The target is a heavy-metal-associated domain-containing protein from Actinomycetes, possibly a single domain of it.

Target sequence, whose residues are written without a prefix: MSSATYTVSGMTCGHCVGSVKSEVGKIAGVTGVDVDLATDKVTVTANESVEEARVRDAVEEAGYELVSA

Starting antibody Fv, with heavy (H:) and light (L:) chains each numbered sequentially: VH: QVQLQQSGAELMKPGASVKISCKATGYTFTEDFMEWVKQRPGHGLEWIGEIDPDTGFTNYNEKFKGKATFTADTSSNTAYMQLSSLTSEDSAVYYCARLNLTEGYGIDYWGQGTSVTVSS VL: DIKMTQSPSSMYASLGERVTITCKASQDIRDRLSWFQQKPGKSPKTLIYRASNLEDGVPSRFSGSGSGQDYSLTISSLEYEDMGIYYCLQDFKSPVTFGSGTKLEIK

Modelled complex:
């Protein structure tokens, strides 16, 4: 079980949260996605380590941007 | 069980304002956004916008900016939509609906609708 | 805005018939599509969420399918209580947009 937290810019709406959760949740091994609009943080929980590049691709498919820590 | 109970029908004069309520029961009001939708006969459905009851954040469809204003009262689990400067184009049935963010199900439960009629 | 093209606009079907209603989005909506039913005097009722998932309490004769831009709602065996107007909606991006509706009547 792994957990990683990312900063995602551009999420300013309820449907934004839904889209990010949906796209990131499609990544193999992901078991949970938590989005905190107040802090722009997305926390990904998975059965195994998930590559940042896959998270970045999913966030970009939802229409938003993964920001470097 | 989730229920969204809306206020009753309104007969209004042009230029007035109206406030529609949507009382939520059966879930934690602050965990999900509330959506507002307009339905006119022959014109289909239009999304007006949404409010996060937890923070008061609102997101409006550009077509309704200046027309609709959302508020929420977490002590009574009630969301509100005010429509200002009413014209005959505002005569419609208005729905509230829950955006389920916890499960990611999207819009899953709807209120019964509130009819607003603006007389000429 | 994402356009939702729903067809047919109306249809007549017989009891027990298989009925299919389609929605096409103007872009990929990543399965963020819902179907709902509206009957006169009743609250709208969501039937399907995320393209293919059946909402609790919805009869199993209803199913959703599709991906990308093309989605379908199917009623495997039409029942009298299924008369009404069916709509799709997408909630992938703001603003939420709706299909124009399909009025289903039993002949």
């Amino acid at each position: 079980m792994s957990s990683a937290t990312y900063t995602v810019s551009g999420m300013t709406c309820g449907h934004c949260v839904g889209s990010v959760k949906s796209e990131v949740g499609k990544i193999a091994g992901v078991t949970g996605v938590d989005v905190d609009l107040a802090t722009d943080k997305v926390t990904v929980t998975a059965n195994e380590s998930v590559e940042e590049a896959r998270v970045r691709d999913a966030v970009e498919e939802a229409g938003y941007e993964l920001v470097s820590a | 069980q989730v229920q969204l109970q809306q206020s009753g029908a309104e007969l209004m004069k042009p230029g007035a304002s109206v406030k529609i309520s949507c009382k939520a029961t059966g879930y934690t009001f602050t965990e999900d956004f509330m959506e507002w939708v307009k339905q006119r006969p022959g014109h289909g459905l239009e999304w007006i916008g949404e409010i996060d009851p937890d923070t008061g954040f609102t997101n409006y469809n550009e077509k309704f900016k200046g027309k609709a204003t959302f508020t929420a009262d977490t002590s009574s689990n009630t969301a509100y939509m005010q429509l200002s400067s009413l014209t005959s184009e505002d005569s419609a049935v208005y729905y509230c609906a829950r955006l389920n963010l916890t499960e990611g199900y999207g819009i899953d439960y709807w209120g019964q609708g509130t009819s607003v009629t603006v007389s000429s | 805005d994402i356009k939702m093209t729903q067809s047919p606009s109306s249809m007549y079907a017989s009891l027990g018939e298989r009925v299919t209603i389609t929605c096409k989005a103007s872009q990929d909506i990543r399965d963020r599509l819902s179907w709902f039913q509206q009957k006169p005097g009743k609250s709208p009722k969501t039937l399907i969420y995320r393209a293919s998932n059946l909402e609790d309490g919805v009869p199993s004769r209803f199913s959703g399918s599709g991906s990308g831009q093309d989605y379908s709602l199917t009623i495997s065996s039409l029942e009298y209580e299924d008369m009404g107007i069916y709509y799709c909606l997408q909630d992938f991006k703001s603003p939420v947009t709706f299909g124009s509706g399909t009025k289903l009547e039993i002949k």

All structures and outcomes here are computed, and none has been measured in an experiment.

What happens when L:R30Y in CDR-L1 is paired with L:D91F in CDR-L3? Predicted binding is essentially unchanged from the reference, the best design so far, which here is the starting antibody. L:R30 forms salt bridges with the target's E23 and E61, whereas the tyrosine holds no steady contact. L:F91 packs on target H15, as the aspartate did. Elsewhere, H:E50 loses its hydrogen bond to H15 and H:Y105 settles against G18, K21 and S22, so gains and losses may cancel. The reference stays.

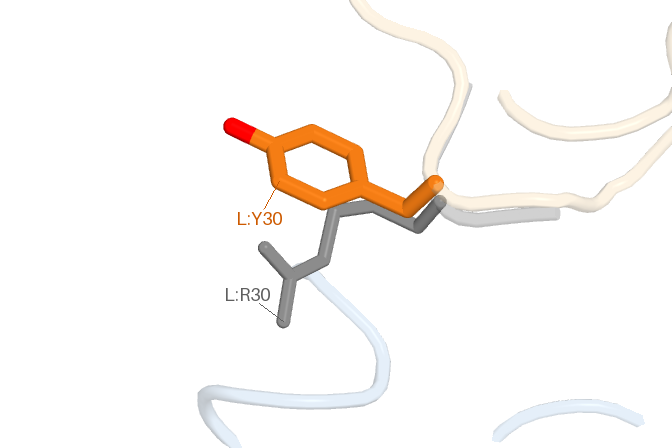
The site of L:R30Y, with the old side chain in gray and the new one in orange; target residues, blue in these close-ups, are too distant to appear here. Here and below, any dashes link polar atoms that lie close in one sampled model; a bond that most other predictions lack is treated as absent in the text.

What does L:F92Y do in CDR-L3? The mutant ranks level with the reference and is not kept. The phenylalanine packs on S19 and A62 and hydrogen bonds to S19 through its backbone, while the tyrosine only grazes S19, E61 and A62. A new hydrogen bond from L:R32 to the G18 backbone may offset the looser fit.

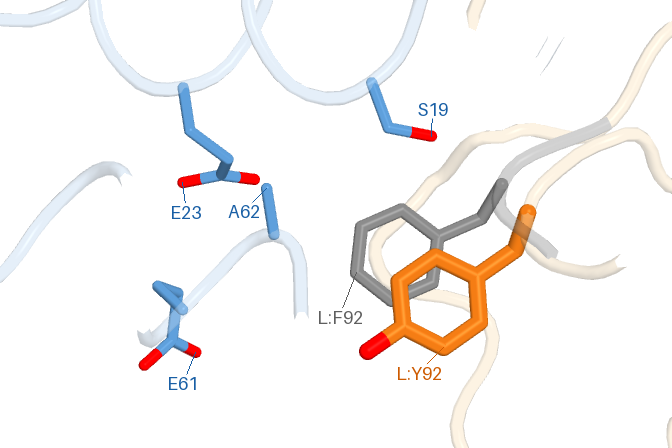
L:F92Y beside target S19, E23, E61 and A62.

How does the CDR-H1 swap H:F33L fare? There is no clear predicted gain or loss, so the reference stands. The ring reaches both G14 and L37, but the smaller leucine reaches only G14. H:F57 and H:N59 also let go of T12 and C13, while H:Y105 gains packing on G18, K21 and S22. A smaller hydrophobic side chain seems adequate here.

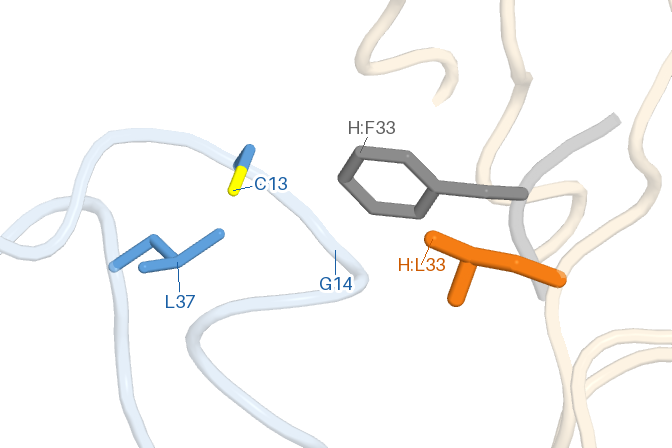
H:F33L with target C13, G14 and L37.

What is the effect of H:L99V in CDR-H3? Predicted binding stays about the same, and the swap is dropped. Leucine packs on G14 and H15, and the shorter valine keeps only H15. The pose shifts: H:E50 loses its hydrogen bond to H15, L:D91 gains one, and H:N59 and L:R30 find the backbones of T12 and E60. The interface appears able to resettle around a smaller nonpolar residue.

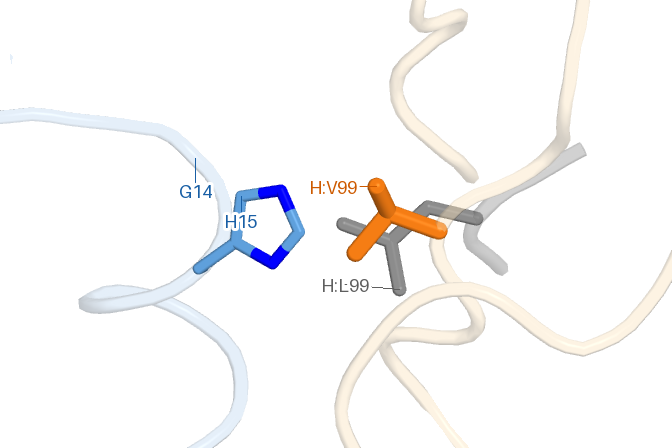
H:L99V next to target G14 and H15.

What comes of combining H:L101M in CDR-H3 with L:R30D? The pair is computed to be neutral and is not carried forward. H:L101 packs on V17 and makes a backbone hydrogen bond to K21. Methionine lacks that bond but stays hydrophobic, packing on V17 and G14. The charge reversal at L:30 trades salt bridges with E23 and E61 for one with K26, and replaces a like-charge encounter with K26 by one with E23. This patch of the target carries both charges, which may be why either sign can be accommodated.

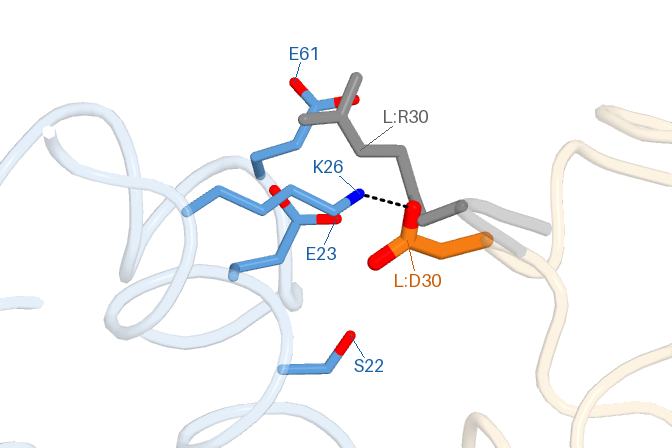
L:R30D among target S22, E23, K26 and E61.

How do L:K93R and L:V96P act together in CDR-L3? Predicted binding is improved, and this mutant becomes the reference. The lysine only brushes A62 and G63, whereas the arginine packs on G63. Proline keeps the valine's packing on H15. Around them, L:D91 gains a hydrogen bond to H15 as H:E50 loses its own, L:R32 packs on S19, and H:N59 bonds to the T12 backbone. Proline may steady the loop while arginine extends its reach, but neither swap can be credited alone.

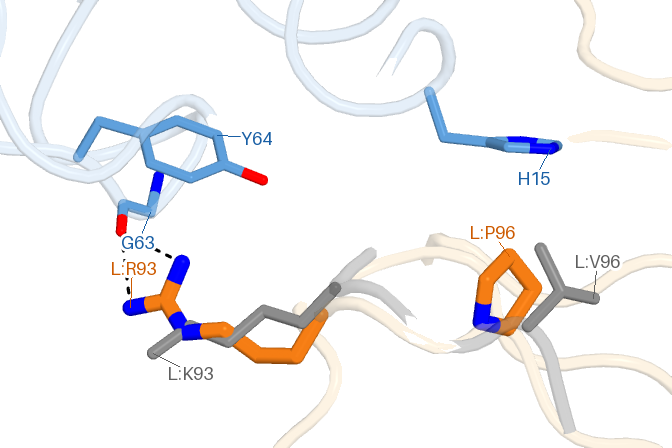
L:K93R and L:V96P with target H15, G63 and Y64.

What follows from L:E55M in CDR-L2? Predicted binding is unchanged, and the reference is retained. Neither glutamate nor methionine makes steady contact with the target, so exchanging a charge for a nonpolar group here probably has little to act on.

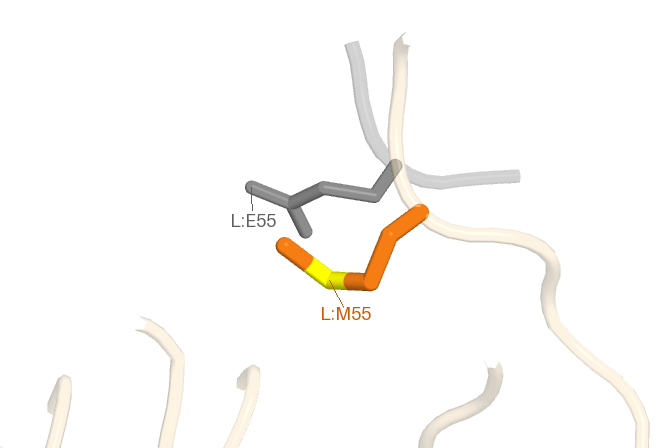
L:E55M, with no target residue near enough to draw.

How does a mutant with H:L99N and L:F92I compare? It ranks worse and is set aside. The leucine's packing on G14 and H15 fades to a light touch with asparagine. L:F92 rests on A62 in the reference, while isoleucine only skims S19 and Y64, and H:N59 also leaves C13. A polar amide may suit the G14 and H15 surface less well than a hydrocarbon does, though either swap could account for the loss.

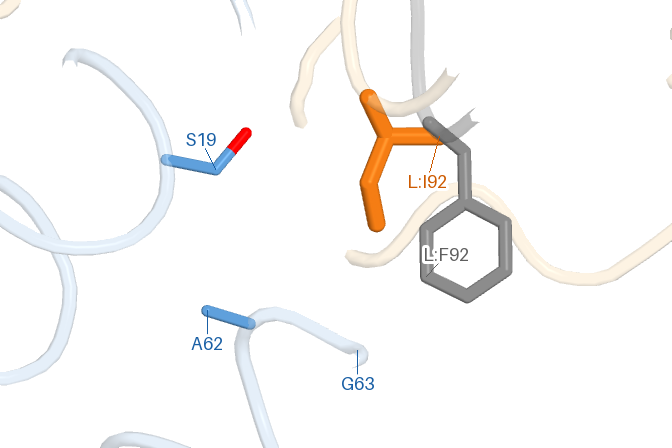
L:F92I near target S19, A62 and G63.

What does H:E50Y bring to CDR-H2? The swap is computed to be unfavorable, so glutamate stays. H:E50 packs on C13 and hydrogen bonds to the backbone of G14, at the start of a helix. Tyrosine packs on both residues but loses the bond. Exposed backbone amides at a helix start are good partners for a carboxylate, which may explain the preference. The bulkier ring may also disturb the fit, since H:F33 leaves L37, H:N59 leaves C13 and L:R30 loses its salt bridge with E61.

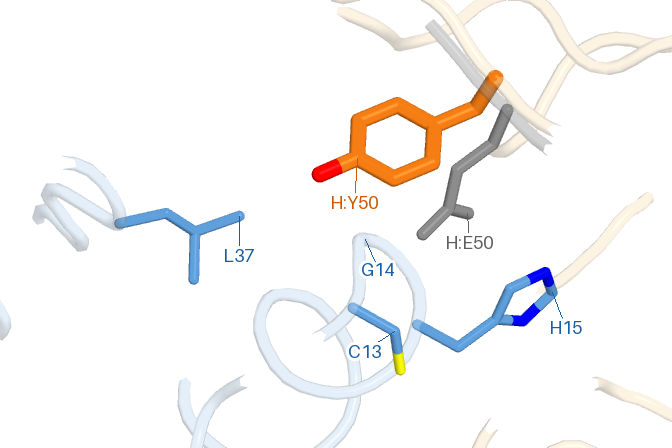
H:E50Y against target C13, G14, H15 and L37.

What about H:E31D together with H:D32H in CDR-H1? The result is a predicted gain, and both swaps enter the reference. Neither position touches the target steadily before or after, and the only change at the interface is the loss of the bond from H:N59 to the T12 backbone. The contacts do not explain this outcome. An effect on loop shape or overall charge is possible, but remains a guess.

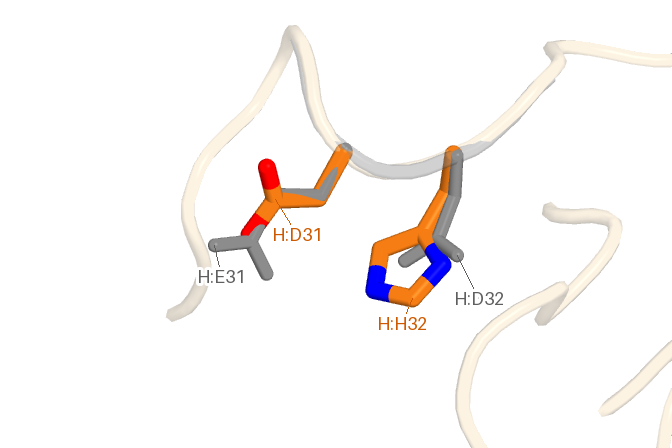
H:E31D and H:D32H, with no target residue close enough to show.

How does the interface respond to H:L101Q? Predicted binding is sharply reduced, and leucine is retained. The packing on V17 and the backbone hydrogen bond to K21 give way to glancing contact with G14, V17 and K21. H:N59 regains its bond to the T12 backbone, evidently without compensating. Glutamine is close in size to the methionine tolerated earlier, so the likely problem is a polar group facing the nonpolar V17.

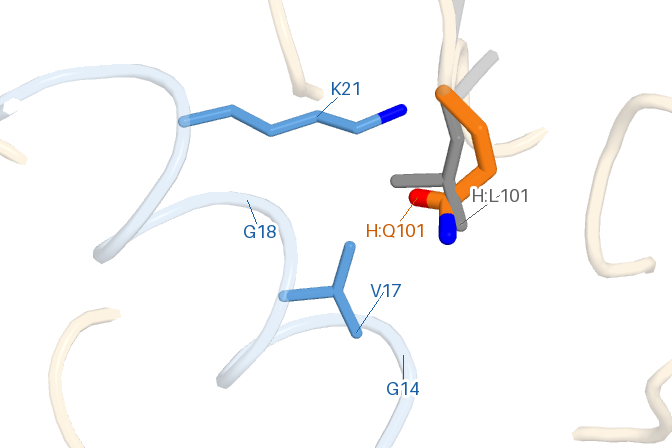
H:L101Q facing target G14, V17, G18 and K21.

Where do H:L99M and H:Y105D, both in CDR-H3, leave the design? It ranks about the same, and the reference holds. Methionine preserves the packing on G14 and H15. The tyrosine lies across G18, K21 and S22, while aspartate makes no steady contact. H:T102 takes over the backbone bond to K21 from H:L101, H:F33 gains C13 and L:R32 bonds to the G18 backbone, although H:F57 and H:I107 leave L37 and H15. The tyrosine looks dispensable in this setting, despite its broad footprint.

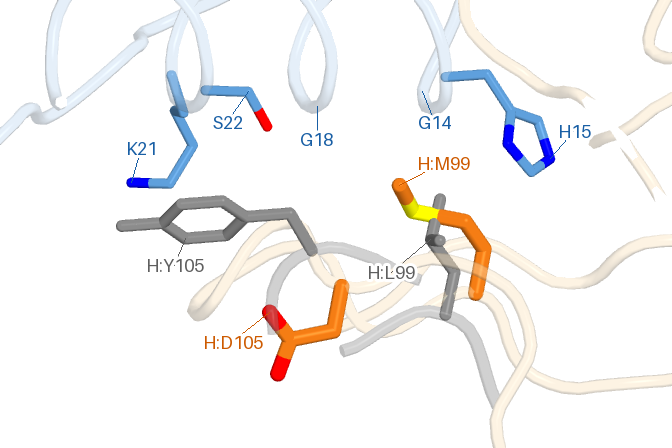
H:L99M and H:Y105D with target G14, H15, G18, K21 and S22.

What if the same positions receive H:L99W and H:Y105N? This gives a predicted loss, and neither swap is kept. Tryptophan adds G18 to the leucine's contacts with G14 and H15, and asparagine gives up the tyrosine's contacts. H:E35 no longer packs on H15, and H:L101 loses its backbone bond to K21. Because the previous mutant shed the tyrosine at no net cost, crowding by the large indole is the likelier cause, though the swaps are not tested separately.

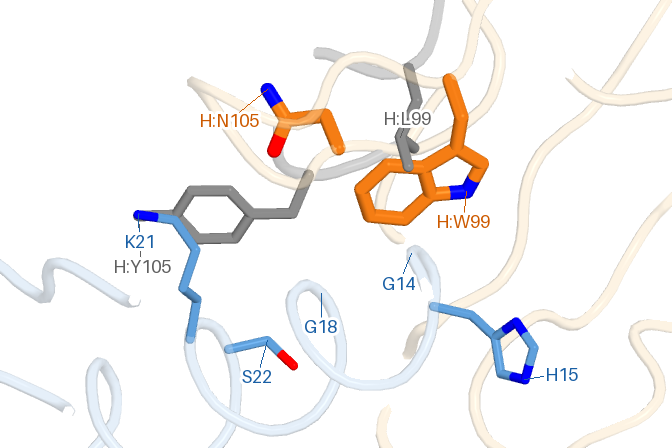
H:L99W and H:Y105N with target G14, H15, G18, K21 and S22.

What results from H:L101V with L:D91R? The mutant ranks far worse and is discarded. In the reference, H:L101 contacts V17 and K21, while L:D91 packs on and hydrogen bonds to H15 and makes a backbone bond to S19. The mutant's pose is too uncertain for new contacts to be read. Valine may fall short of V17, and a long, positive arginine may fit poorly beside H15, but these effects cannot be separated.

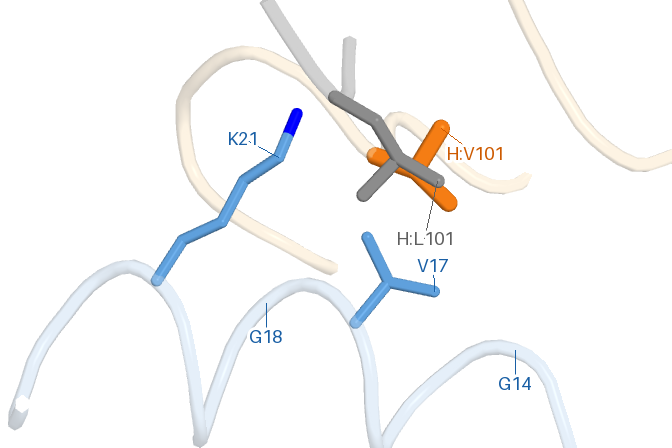
H:L101V shown with target G14, V17, G18 and K21.

How does H:L101D perform alongside L:R30Y? The predicted loss is large, so the reference is unchanged. Aspartate still touches V17 and forms a salt bridge with K21 in place of the leucine's backbone bond. Tyrosine packs on and hydrogen bonds to E61 but gives up the arginine's salt bridges with E23 and E61. L:R30Y appeared earlier in a neutral pair, and glutamine alone was costly at H:101, so suspicion falls mainly on the aspartate. A salt bridge may not repay the cost of placing a charge against V17.

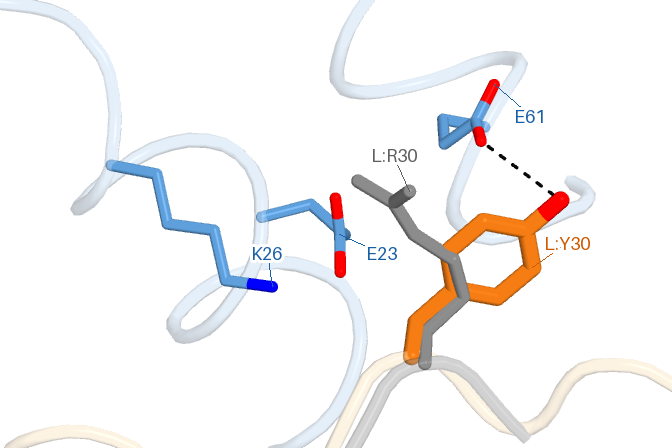
L:R30Y near target E23, K26 and E61.

What does L:S94D change in CDR-L3? Predicted binding improves, and the mutant becomes the new reference. Serine has only a faint contact with C13, whereas aspartate packs on it and hydrogen bonds to T12. Its extra reach and hydrogen-bond-accepting carboxylate seem well matched to this target loop. As the swap is made alone, the gain can be assigned to it.

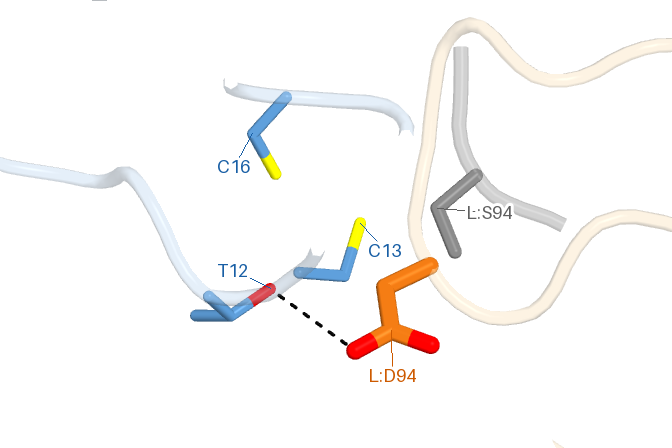
L:S94D beside target T12, C13 and C16.

What is the outcome of H:F33Q with L:D91Q? The pair is computed to be strongly unfavorable and is not adopted. In the reference, H:F33 packs on G14 and L37, and L:D91 packs on and hydrogen bonds to H15. No reliable pose emerges for the mutant. Each position accepted a hydrophobic replacement in an earlier background, so neither original residue looks indispensable in itself. Losing nonpolar packing and the carboxylate beside H15 at once may be too much, but the share of each swap is unknown.

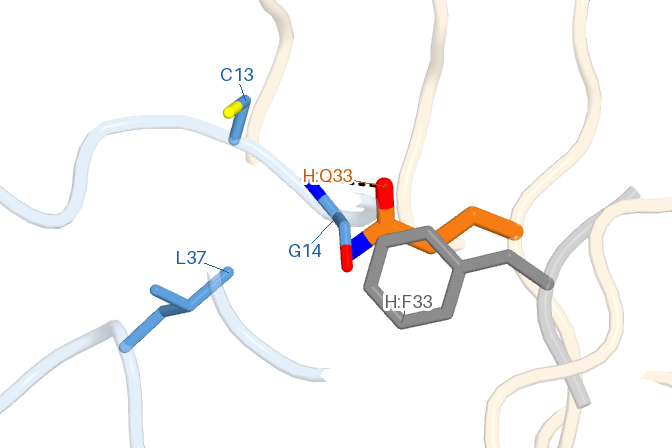
H:F33Q shown with target C13, G14 and L37.

The best design overall carries H:E31D, H:D32H, L:K93R, L:S94D and L:V96P. It ranks far better than the starting antibody, and its interface is predicted with confidence.

Its sequence is: VH: QVQLQQSGAELMKPGASVKISCKATGYTFTDHFMEWVKQRPGHGLEWIGEIDPDTGFTNYNEKFKGKATFTADTSSNTAYMQLSSLTSEDSAVYYCARLNLTEGYGIDYWGQGTSVTVSS VL: DIKMTQSPSSMYASLGERVTITCKASQDIRDRLSWFQQKPGKSPKTLIYRASNLEDGVPSRFSGSGSGQDYSLTISSLEYEDMGIYYCLQDFRDPPTFGSGTKLEIK

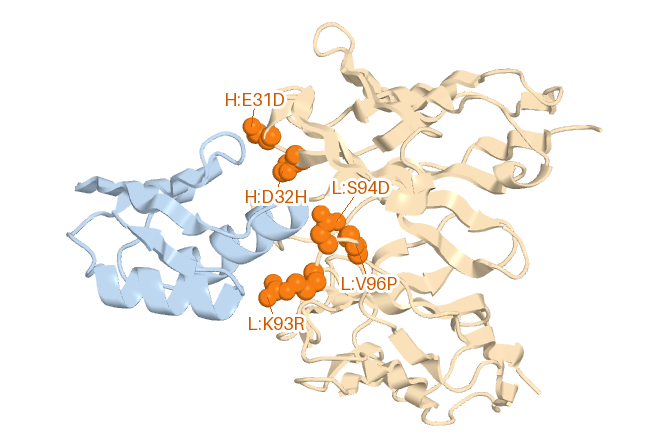
The whole final complex, with the target in pale blue, the binder in pale orange and the side chains that differ from the start as orange spheres.

The predictions favor a binder that surrounds the target's H15 and the neighboring helix surface. H:E35 and L:D91 hydrogen bond to H15, while H:L99, H:I107 and L:P96 pack on it. H:99 appears to need a moderately sized nonpolar side chain, such as leucine, valine or methionine, since mutants with asparagine or tryptophan rank worse. The clearest preference is at H:101, where leucine or methionine covers V17. Glutamine is strongly disfavored there, as are the pairs containing aspartate or the shorter valine. A hydrophobic residue at H:33, where phenylalanine covers G14 and L37, is also the safer choice.

Near the T12 and C13 loop, the predictions favor carboxylates: H:E50 for the G14 backbone and L:D94 for T12. They also favor L:R93, which bonds to the G63 backbone in the final design, together with L:P96, and the H:D31 and H:H32 pair for reasons the contacts do not reveal. L:30, L:55 and H:105 appear more forgiving. The main things to avoid are polar or charged groups against V17, bulky rings at H:50 or H:99, and replacing L:D91 while also disturbing the hydrophobic contacts at H:33 or H:101.